What a Nanobody Needs to Hold a Colwellia DUF3240 Protein

Our target is a DUF3240 domain-containing protein from the bacterium Colwellia, and our binder is a nanobody of 120 residues. We make changes in the nanobody, compare each candidate with the current lead, and ask what the chemistry teaches. Please keep one thing in mind: the structures and the binding outcomes alike are computed, sensible estimates from a model rather than measurements. Residues are numbered straight along each chain, not by an antibody scheme.

Target sequence: MPEQVIFTLNVPTELKDDVIDNLITFTSITGFNLKKINGYSKEHSQFDIAEQVAGYRAIYQIEVLIALKEVQHLKASLNPICQPAKLKYWLTPVIESAHF
Starting design: QVQLQESGGGLVQAGGSLRLSCAASGSISTFSRVDWDRQAPGKQRELVATISIGGRIKYADSVKGRFTISRDNAKNTVYLQMNSLKPEDTAVYYCNALRIGPGDPRYRYWGQGTQVTVSS

Modelled complex:
Amino acid sequence: MPEQVIFTLNVPTELKDDVIDNLITFTSITGFNLKKINGYSKEHSQFDIAEQVAGYRAIYQIEVLIALKEVQHLKASLNPICQPAKLKYWLTPVIESAHF
Amino acid sequence: QVQLQESGGGLVQAGGSLRLSCAASGSISTFSRVDWDRQAPGKQRELVATISIGGRIKYADSVKGRFTISRDNAKNTVYLQMNSLKPEDTAVYYCNALRIGPGDPRYRYWGQGTQVTVSS
């Protein structure tokens, strides 16, 4: 079992700021990264016209370096914001994290 | 299918107060955002106030300090408390809500509106 993981969460634009606010107040992390990415989907029925032409939807991806033992606390804090939309997350094991 | 019903509008003298309610016919605990908009005769619809699922609130500059948006999840209702009303606040007030479902589909729901008239 790794001691640390990257918690990665894909977030719709409309929920981004709520998620950021939650992460700023979460005490078991020192920070997080936010990336704007293009989300490609095989099912485009929910896309607006510009998204249908482009073939993707702009979404945000958040990465949090966190101790594995703290992941359930992070998930619980995010649950009110993220669970209604069933936002996708995954964990990536970290071999080593340190400062030079 | 969720439907929104506004209530609480009416005629009020300038300086008075009204409280608008936006009640959902179904569960609203999943709304990502609820907005109050207004439209005066001959003018474009404008955003008045927004409350997000995480509790973020924003107001149009014209109503800051006078209007307060709030949410009661147990009653499936969003409120707009309007104080220090001015004739310029006269409009039809609409609530609308955004729900984001699994896989990122967006569902938007609109109420039919409630009239607010502020006499001088």

In the modelled complex, the starting design sits with its second and third binding loops, CDR2 and CDR3, doing most of the work. In CDR2, Ser52 hydrogen-bonds to the target's Asp18, and the backbone of Gly54 does the same. Ile53 rests against the target's Ile81, while Arg56 reaches an acidic cluster, touching Asp17, Asp18 and Asp21 and forming a salt bridge with Asp21. In CDR3, Ile100 lies among the target's Pro12, Glu14, Leu15 and Ala85. Asp104 pairs with the target's Arg57, and Arg106 pairs with its Glu14, though it also sits close to Arg57, a like charge. Leu98 touches Glu14, Pro102 touches Lys86 and Pro105 touches Gln46. From CDR1, Thr30 adds a contact with Pro84. This is the first lead.

1. The S52A + G54S + P102Y variant has been scored against the current lead. Its binding is judged far worse, by prediction, so the lead stays. Two replacements are in CDR2 and one is in CDR3. Before, Ser52 and the backbone of Gly54 both hydrogen-bond to the target's Asp18, and Pro102 lies against Lys86. Afterwards the model settles on no reliable placement, so there are no new contacts to read. Alanine cannot make the side-chain hydrogen bond that serine makes, which may contribute, but the three changes cannot be separated.

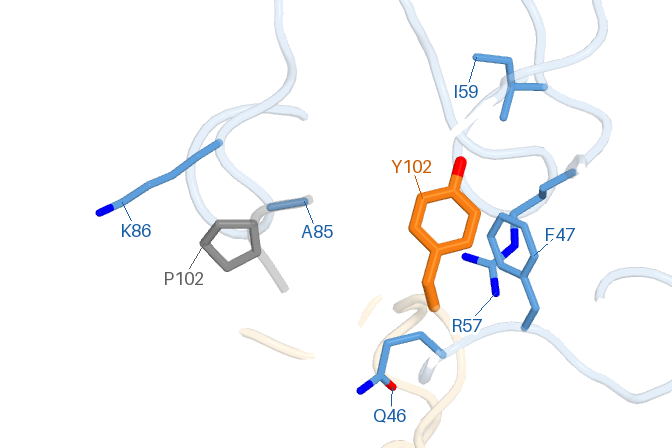
Close-up of P102Y laid onto the earlier design's pose, with the old side chain gray, the new one orange and target residues, including Gln46, Arg57 and Lys86, blue. Here and below, any dashes link polar atoms that lie close in one sampled model; some don't hold up in repeat predictions, and the text doesn't count them.

2. Following S52N + G55P + I100L, the binder is predicted to bind the target much more weakly. The lead is unchanged. Ser52 gives up its place beside the target's Asp18, Gly55 had only grazed that same aspartate, and Ile100 had been nestled among Pro12, Glu14, Leu15 and Ala85. The model offers no trustworthy pose for the new trio. Leucine is as greasy as isoleucine, so polarity at position 100 is not an obvious culprit, and the contacts leave the cause open.

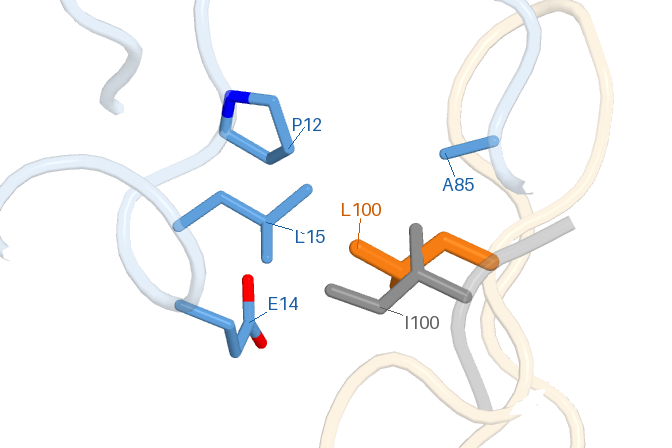
Close-up of I100L with the target's Pro12, Glu14, Leu15 and Ala85.

3. S52N vs. the current lead, predicted binding: advantage to the lead, by a plain margin. Here the CDR2 replacement stands alone. Ser52 hydrogen-bonds to the target's Asp18; Asn52 still touches that aspartate, but the hydrogen bond is gone from the model, and the neighbouring Arg56 loses its own contact with Asp18. The likely reason is that the larger side chain fits this spot less well than the small serine. Serine stays.

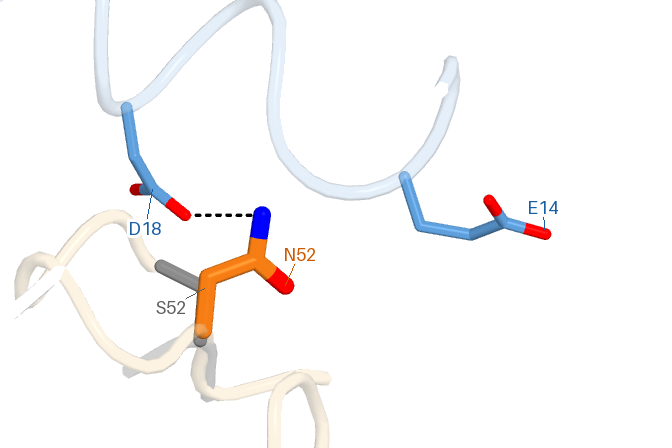
Close-up of S52N with the target's Glu14 and Asp18.

4. The R106K variant has been scored against the current lead. Its predicted binding is judged about equivalent, and the lead keeps its arginine. This CDR3 residue starts out against the target's Glu14 and Arg57, with a salt bridge to the glutamate. Lys106 keeps the salt bridge and lets go of Arg57. Both side chains are positively charged, which probably explains why so little changes.

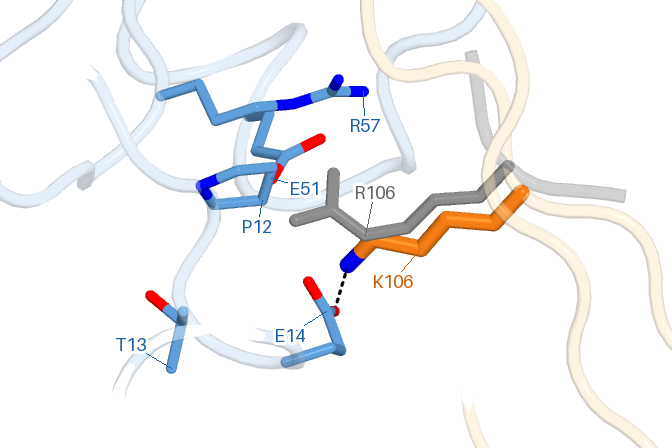
Close-up of R106K with the target's Pro12, Thr13, Glu14, Glu51 and Arg57.

5. Following G54T + R56P + I100T, the binder is expected to bind the target far more weakly, and the lead stands. Gly54 had offered a backbone hydrogen bond to the target's Asp18. Arg56 had held the Asp17, Asp18 and Asp21 cluster, and Ile100 had filled its place by Pro12, Glu14, Leu15 and Ala85. No dependable arrangement emerges for the replacements. Proline has no charge to offer those aspartates, a plausible part of the loss, though the trio arrives together and the blame cannot be divided.

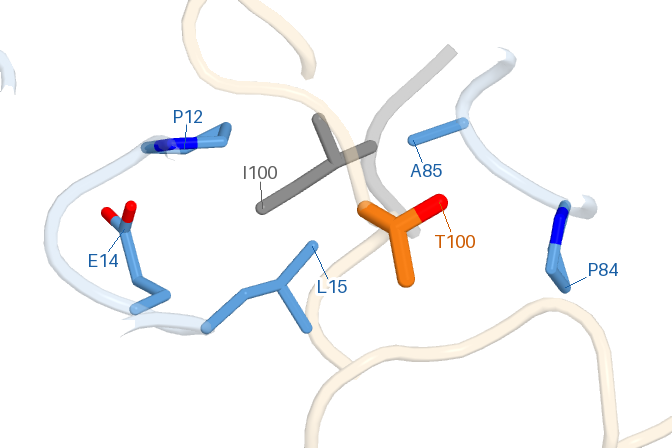
Close-up of I100T laid onto the earlier design's pose, with the target's Pro12, Glu14, Leu15, Pro84 and Ala85.

6. R106Y vs. the current lead, predicted binding: a large advantage to the lead. Arg106 makes the salt bridge with the target's Glu14 and also touches Arg57. With tyrosine there, the computed complex has no confident placement. Tyrosine is big enough to make contacts but carries no positive charge, so the missing partner for Glu14 is the likeliest reason. Arginine remains.

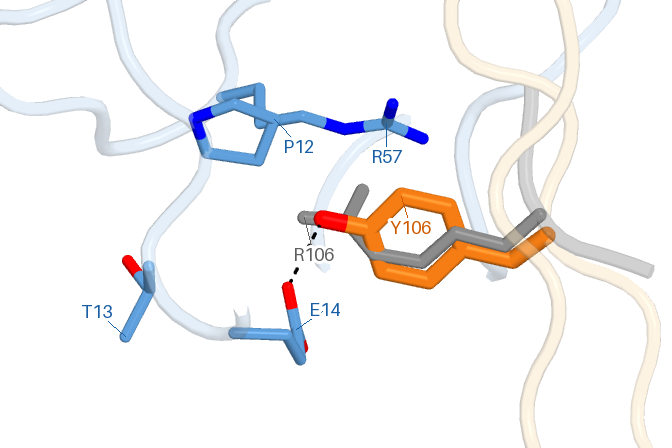
Close-up of R106Y with the target's Pro12, Thr13, Glu14 and Arg57.

7. The R106T variant has been scored against the current lead. Its binding is judged far worse in the prediction, and again the lead is untouched. The same salt bridge to the target's Glu14 is at stake, and again the model cannot place the variant reliably. Threonine is short and uncharged. Side by side, lysine holds level while tyrosine and threonine fall a long way, a pattern that suggests positive charge is what matters here.

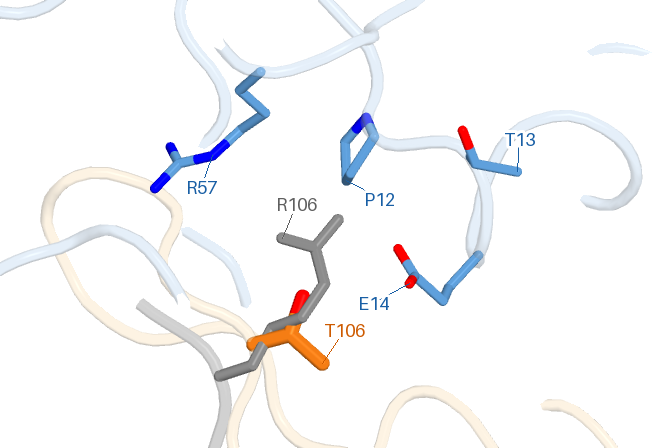
Close-up of R106T with the target's Pro12, Thr13, Glu14 and Arg57.

8. Following L98Q + I100F + G101Q, the binder is modelled as binding the target much more weakly. The lead carries on. All three replacements are in CDR3. Leu98 had touched the target's Glu14, Ile100 had sat among Pro12, Glu14, Leu15 and Ala85, and Gly101 had just brushed Ala85. None of the new side chains gets a believable position. Phenylalanine and glutamine are both bulkier than what they replace at positions 100 and 101, so crowding is possible, but nothing here isolates it.

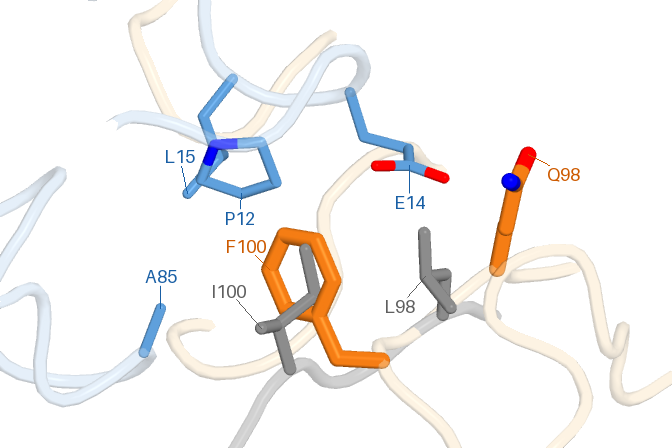
Close-up of I100F and L98Q with the target's Pro12, Glu14, Leu15 and Ala85.

9. D104F vs. the current lead, predicted binding: advantage to the variant, which becomes the new lead. Asp104 in CDR3 had formed a salt bridge and a backbone hydrogen bond with the target's Arg57, and had touched Pro12. Phe104 gives up both bonds, yet lies against Val11, Pro12, Arg57, Ile59 and Leu87. Nearby, the backbone of Gly103 now hydrogen-bonds to Arg57, and Arg106 adds a salt bridge with Glu51. The probable reason is that a large apolar ring suits this mostly greasy patch better than a small charged group. Phe104 is carried forward.

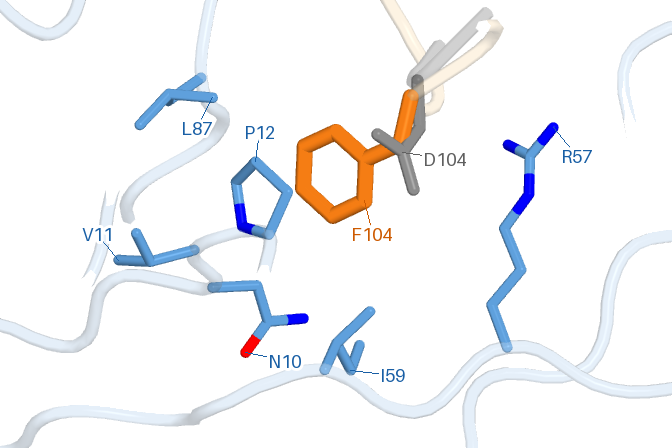
Close-up of D104F with the target's Asn10, Val11, Pro12, Arg57, Ile59 and Leu87.

10. The L98K variant has been scored against the current lead. Its predicted binding is judged about equivalent, so Leu98 stays. The leucine touches the target's Glu14, while Lys98 finds no lasting partner. Around it, Ile100 loses Pro12 and Phe104 loses Val11, but Pro102 picks up Ala85. The level result suggests that the leucine's contact is worth little by itself.

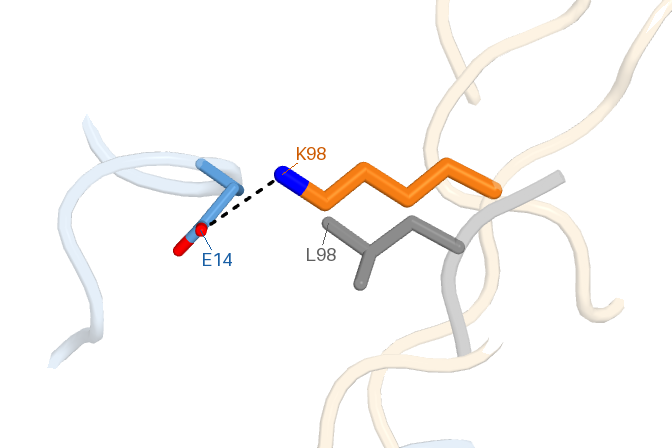
Close-up of L98K with the target's Glu14.

11. Following S32A + G54S + L98K, the binder is predicted to bind the target about as strongly as before, and none of the three is kept. Ser32, in CDR1, only skims the target's Leu15, and Ala32 does little more, reaching Glu14 as well. Ser54 keeps the backbone hydrogen bond to Asp18, adds a side-chain one, and touches Asp18 and Ile81. Lys98 this time forms a salt bridge with Glu14, and Ile53 gains Asp18 while Ile100 loses Pro12. On paper that is a richer set of contacts, and they do not explain why the prediction stays level.

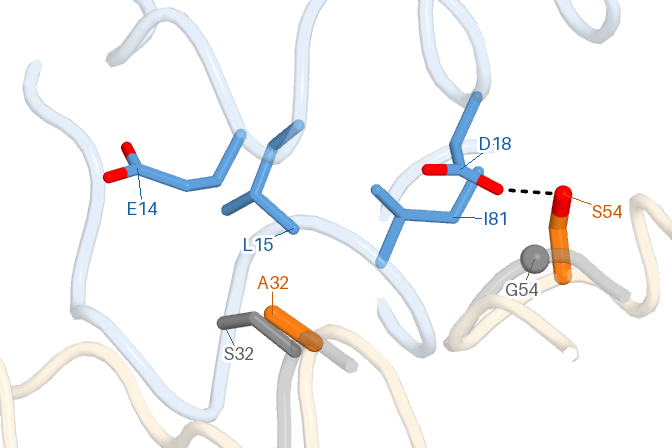
Close-up of G54S and S32A with the target's Glu14, Leu15, Asp18 and Ile81.

12. S32A + G54S + P105K vs. the current lead, predicted binding: advantage to the variant, and all three replacements join Phe104 in the new lead. Ser54 again hydrogen-bonds to the target's Asp18 through both backbone and side chain, and touches Ile81. Ile53 gains Asp18, and Arg56 adds a salt bridge with Asp17. Ala32 still just skims Leu15. Lys105 gives up proline's contact with Gln46 and finds no steady replacement. The extra polar hold on the aspartates may help, but the gain belongs to the set, not to any one member.

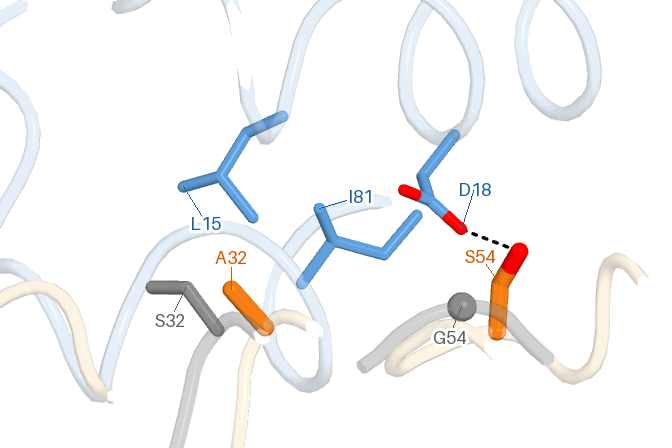
Close-up of G54S and S32A with the target's Leu15, Asp18 and Ile81.

13. The S54H + L98N + P102F variant has been scored against the current lead. Its binding is judged worse by the model, and the lead holds. His54 spreads over the target's Asp18, Asp21, Asn22 and Ile81, but loses the side-chain hydrogen bond to Asp18. Arg56 drops its salt bridge with Asp17 and its contacts with Asp18 and Asp21. Asn98 merely grazes Glu14, and Phe102 stays on Lys86. A larger side chain at position 54 may be crowding the arginine, though three changes share the result.

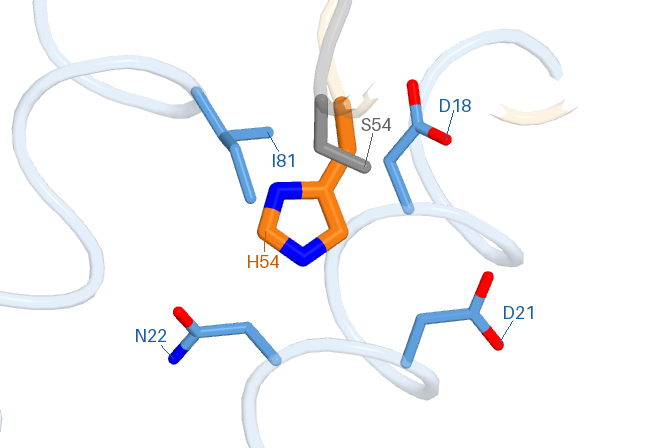
Close-up of S54H with the target's Asp18, Asp21, Asn22 and Ile81.

14. Following T30N + R56H + F104Y, the binder is expected to bind the target more weakly, and the lead is retained. Asn30 keeps the contact with the target's Pro84. His56 has only a hydrogen bond to Asp21 where Arg56 had salt bridges with both Asp17 and Asp21. Tyr104 still covers Pro12, Arg57, Ile59 and Leu87 but loses Asn10 and Val11, and Arg106 no longer rests against Glu14. The weaker grip on the acidic cluster is a reasonable suspect, not a proven one.

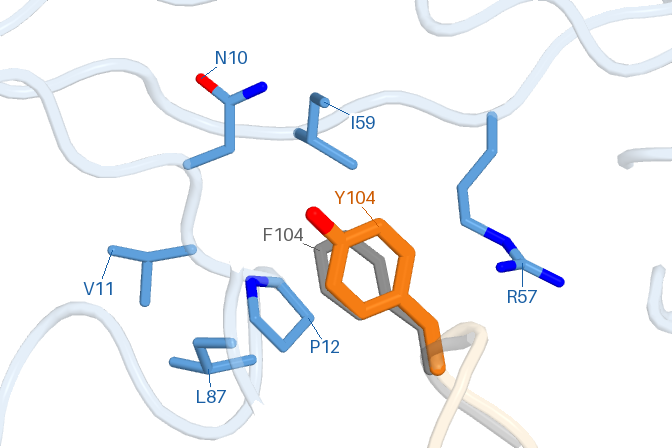
Close-up of F104Y with the target's Asn10, Val11, Pro12, Arg57, Ile59 and Leu87.

15. S54G + F104D + K105P vs. the current lead, predicted binding: advantage to the lead. These replacements restore the starting residues at three positions. Gly54 keeps only its backbone hydrogen bond to the target's Asp18. Asp104 regains the salt bridge and backbone hydrogen bond to Arg57 but gives up Asn10, Val11, Ile59 and Leu87. Pro105 returns to Gln46. Losing the apolar cover at 104 fits the drop, as it fits the earlier gain from D104F alone, but the other two changes may contribute.

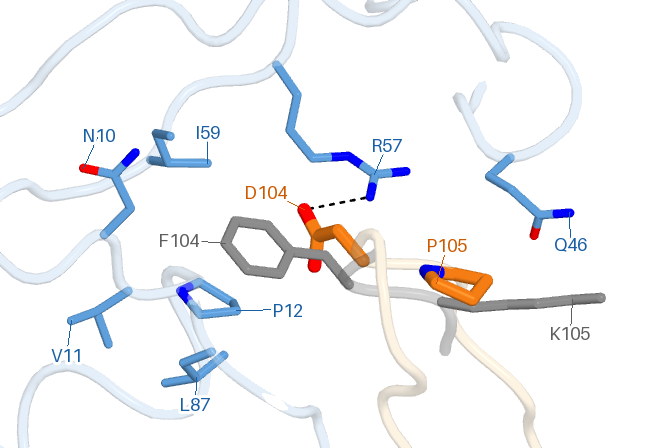
Close-up of F104D and K105P with the target's Asn10, Val11, Pro12, Gln46, Arg57, Ile59 and Leu87.

16. The G103H variant has been scored against the current lead. Its predicted binding is judged about equivalent, and glycine stays. Gly103, in CDR3, hydrogen-bonds to the target's Arg57 through its backbone. His103 keeps that bond and lays its side chain against Gln46. The extra contact seems to add little.

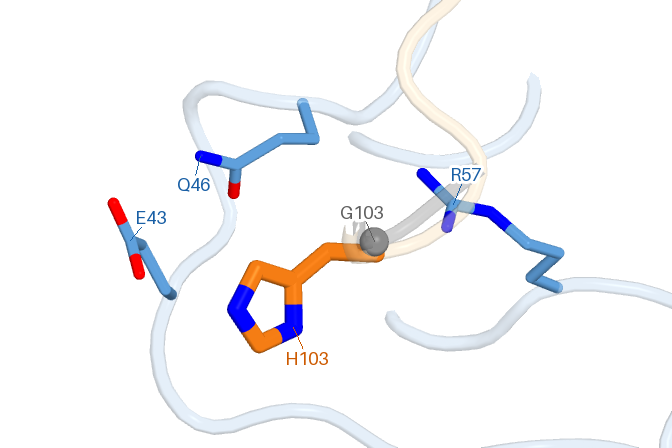
Close-up of G103H with the target's Glu43, Gln46 and Arg57.

17. Following I53Q + R56Q + I100L, the binder is predicted to bind the target far more weakly, and the lead remains. Gln53 trades contacts with the target's Asp18 and Ile81 for a hydrogen bond to the backbone of Pro80. Gln56 hydrogen-bonds to Asp21 and to the backbone of Asp17, but both salt bridges are gone. Leu100 touches Pro12 and Leu15, losing Glu14 and Ala85. Ser54 also leaves Ile81, and Arg106 leaves Glu14. Swapping a charged side chain for a neutral one beside two aspartates probably costs something, but the share of each change is unknown.

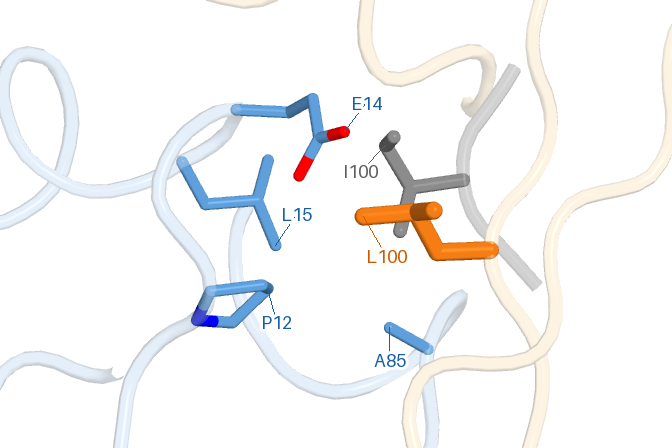
Close-up of I100L with the target's Pro12, Glu14, Leu15 and Ala85.

18. G103S vs. the current lead, predicted binding: a tie, near enough, and glycine is kept. Ser103 holds the same backbone hydrogen bond to the target's Arg57 and adds no other contact. Because that bond comes from the backbone, a change of side chain need not disturb it, which agrees with the histidine result.

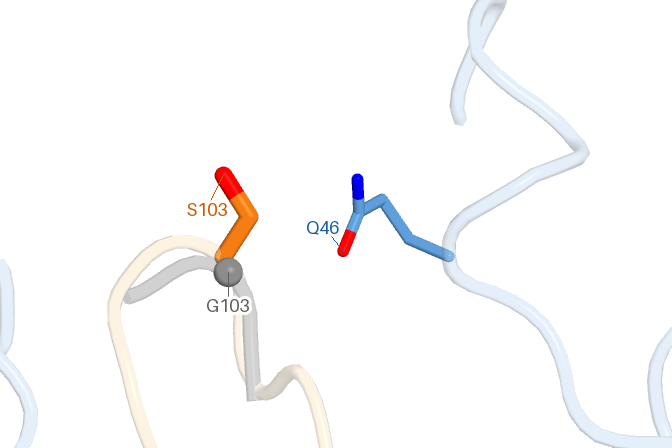
Close-up of G103S with the target's Gln46.

The overall best is therefore the lead set by candidate 12, which differs from the starting design by S32A + G54S + D104F + P105K. It is predicted to bind far better than the start.

Final design: QVQLQESGGGLVQAGGSLRLSCAASGSISTFARVDWDRQAPGKQRELVATISISGRIKYADSVKGRFTISRDNAKNTVYLQMNSLKPEDTAVYYCNALRIGPGFKRYRYWGQGTQVTVSS

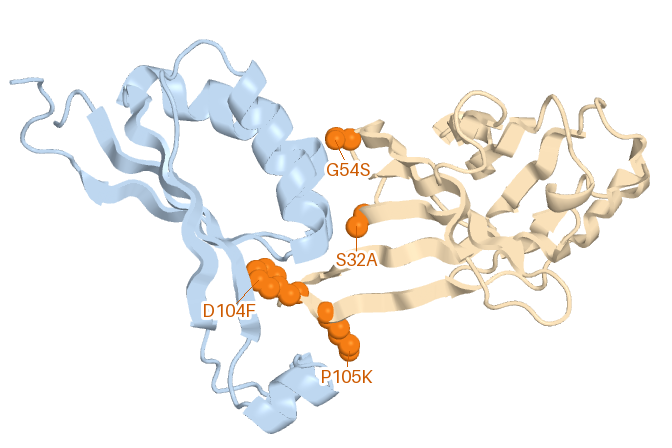
The whole final complex, with the target pale blue, the binder pale orange and the side chains that differ from the start shown as orange spheres.

So what does this target want from a binder? The clearest lessons come from replacements tried alone. At binder position 106, the predictions favor a positive charge facing the target's Glu14: lysine matches arginine, while neutral tyrosine and threonine do far worse. At 104, they favor a large apolar ring over aspartate, lying across Val11, Pro12, Ile59 and Leu87. Tyrosine there appears only in a weaker combination, so its own effect is open. At 52, they favor a small serine bonded to Asp18 over asparagine.

Other positions call for more caution. Arg56 faces Asp17 and Asp21, and every candidate that replaces it, with proline, histidine or glutamine, is predicted to lose ground, always in company. Keeping the positive charge is the sensible course. Ile53 and Ile100 supply apolar contacts, and no combination that alters either one does well, even with leucine at 100. Ser54 belongs to the best design and bonds to Asp18, but it also appears in a level set and a much weaker one, so its worth alone is unsettled. The same goes for Ala32 and Lys105, which make little contact. Thr30 and Pro102 were never changed alone.

Positions 98 and 103 look forgiving: lysine at the first, and histidine or serine at the second, leave the prediction about level. What the predictions advise against is removing the positive charge at 106 or returning to aspartate at 104. They also counsel care when changing several contact residues at once, since a loss then teaches little about its cause.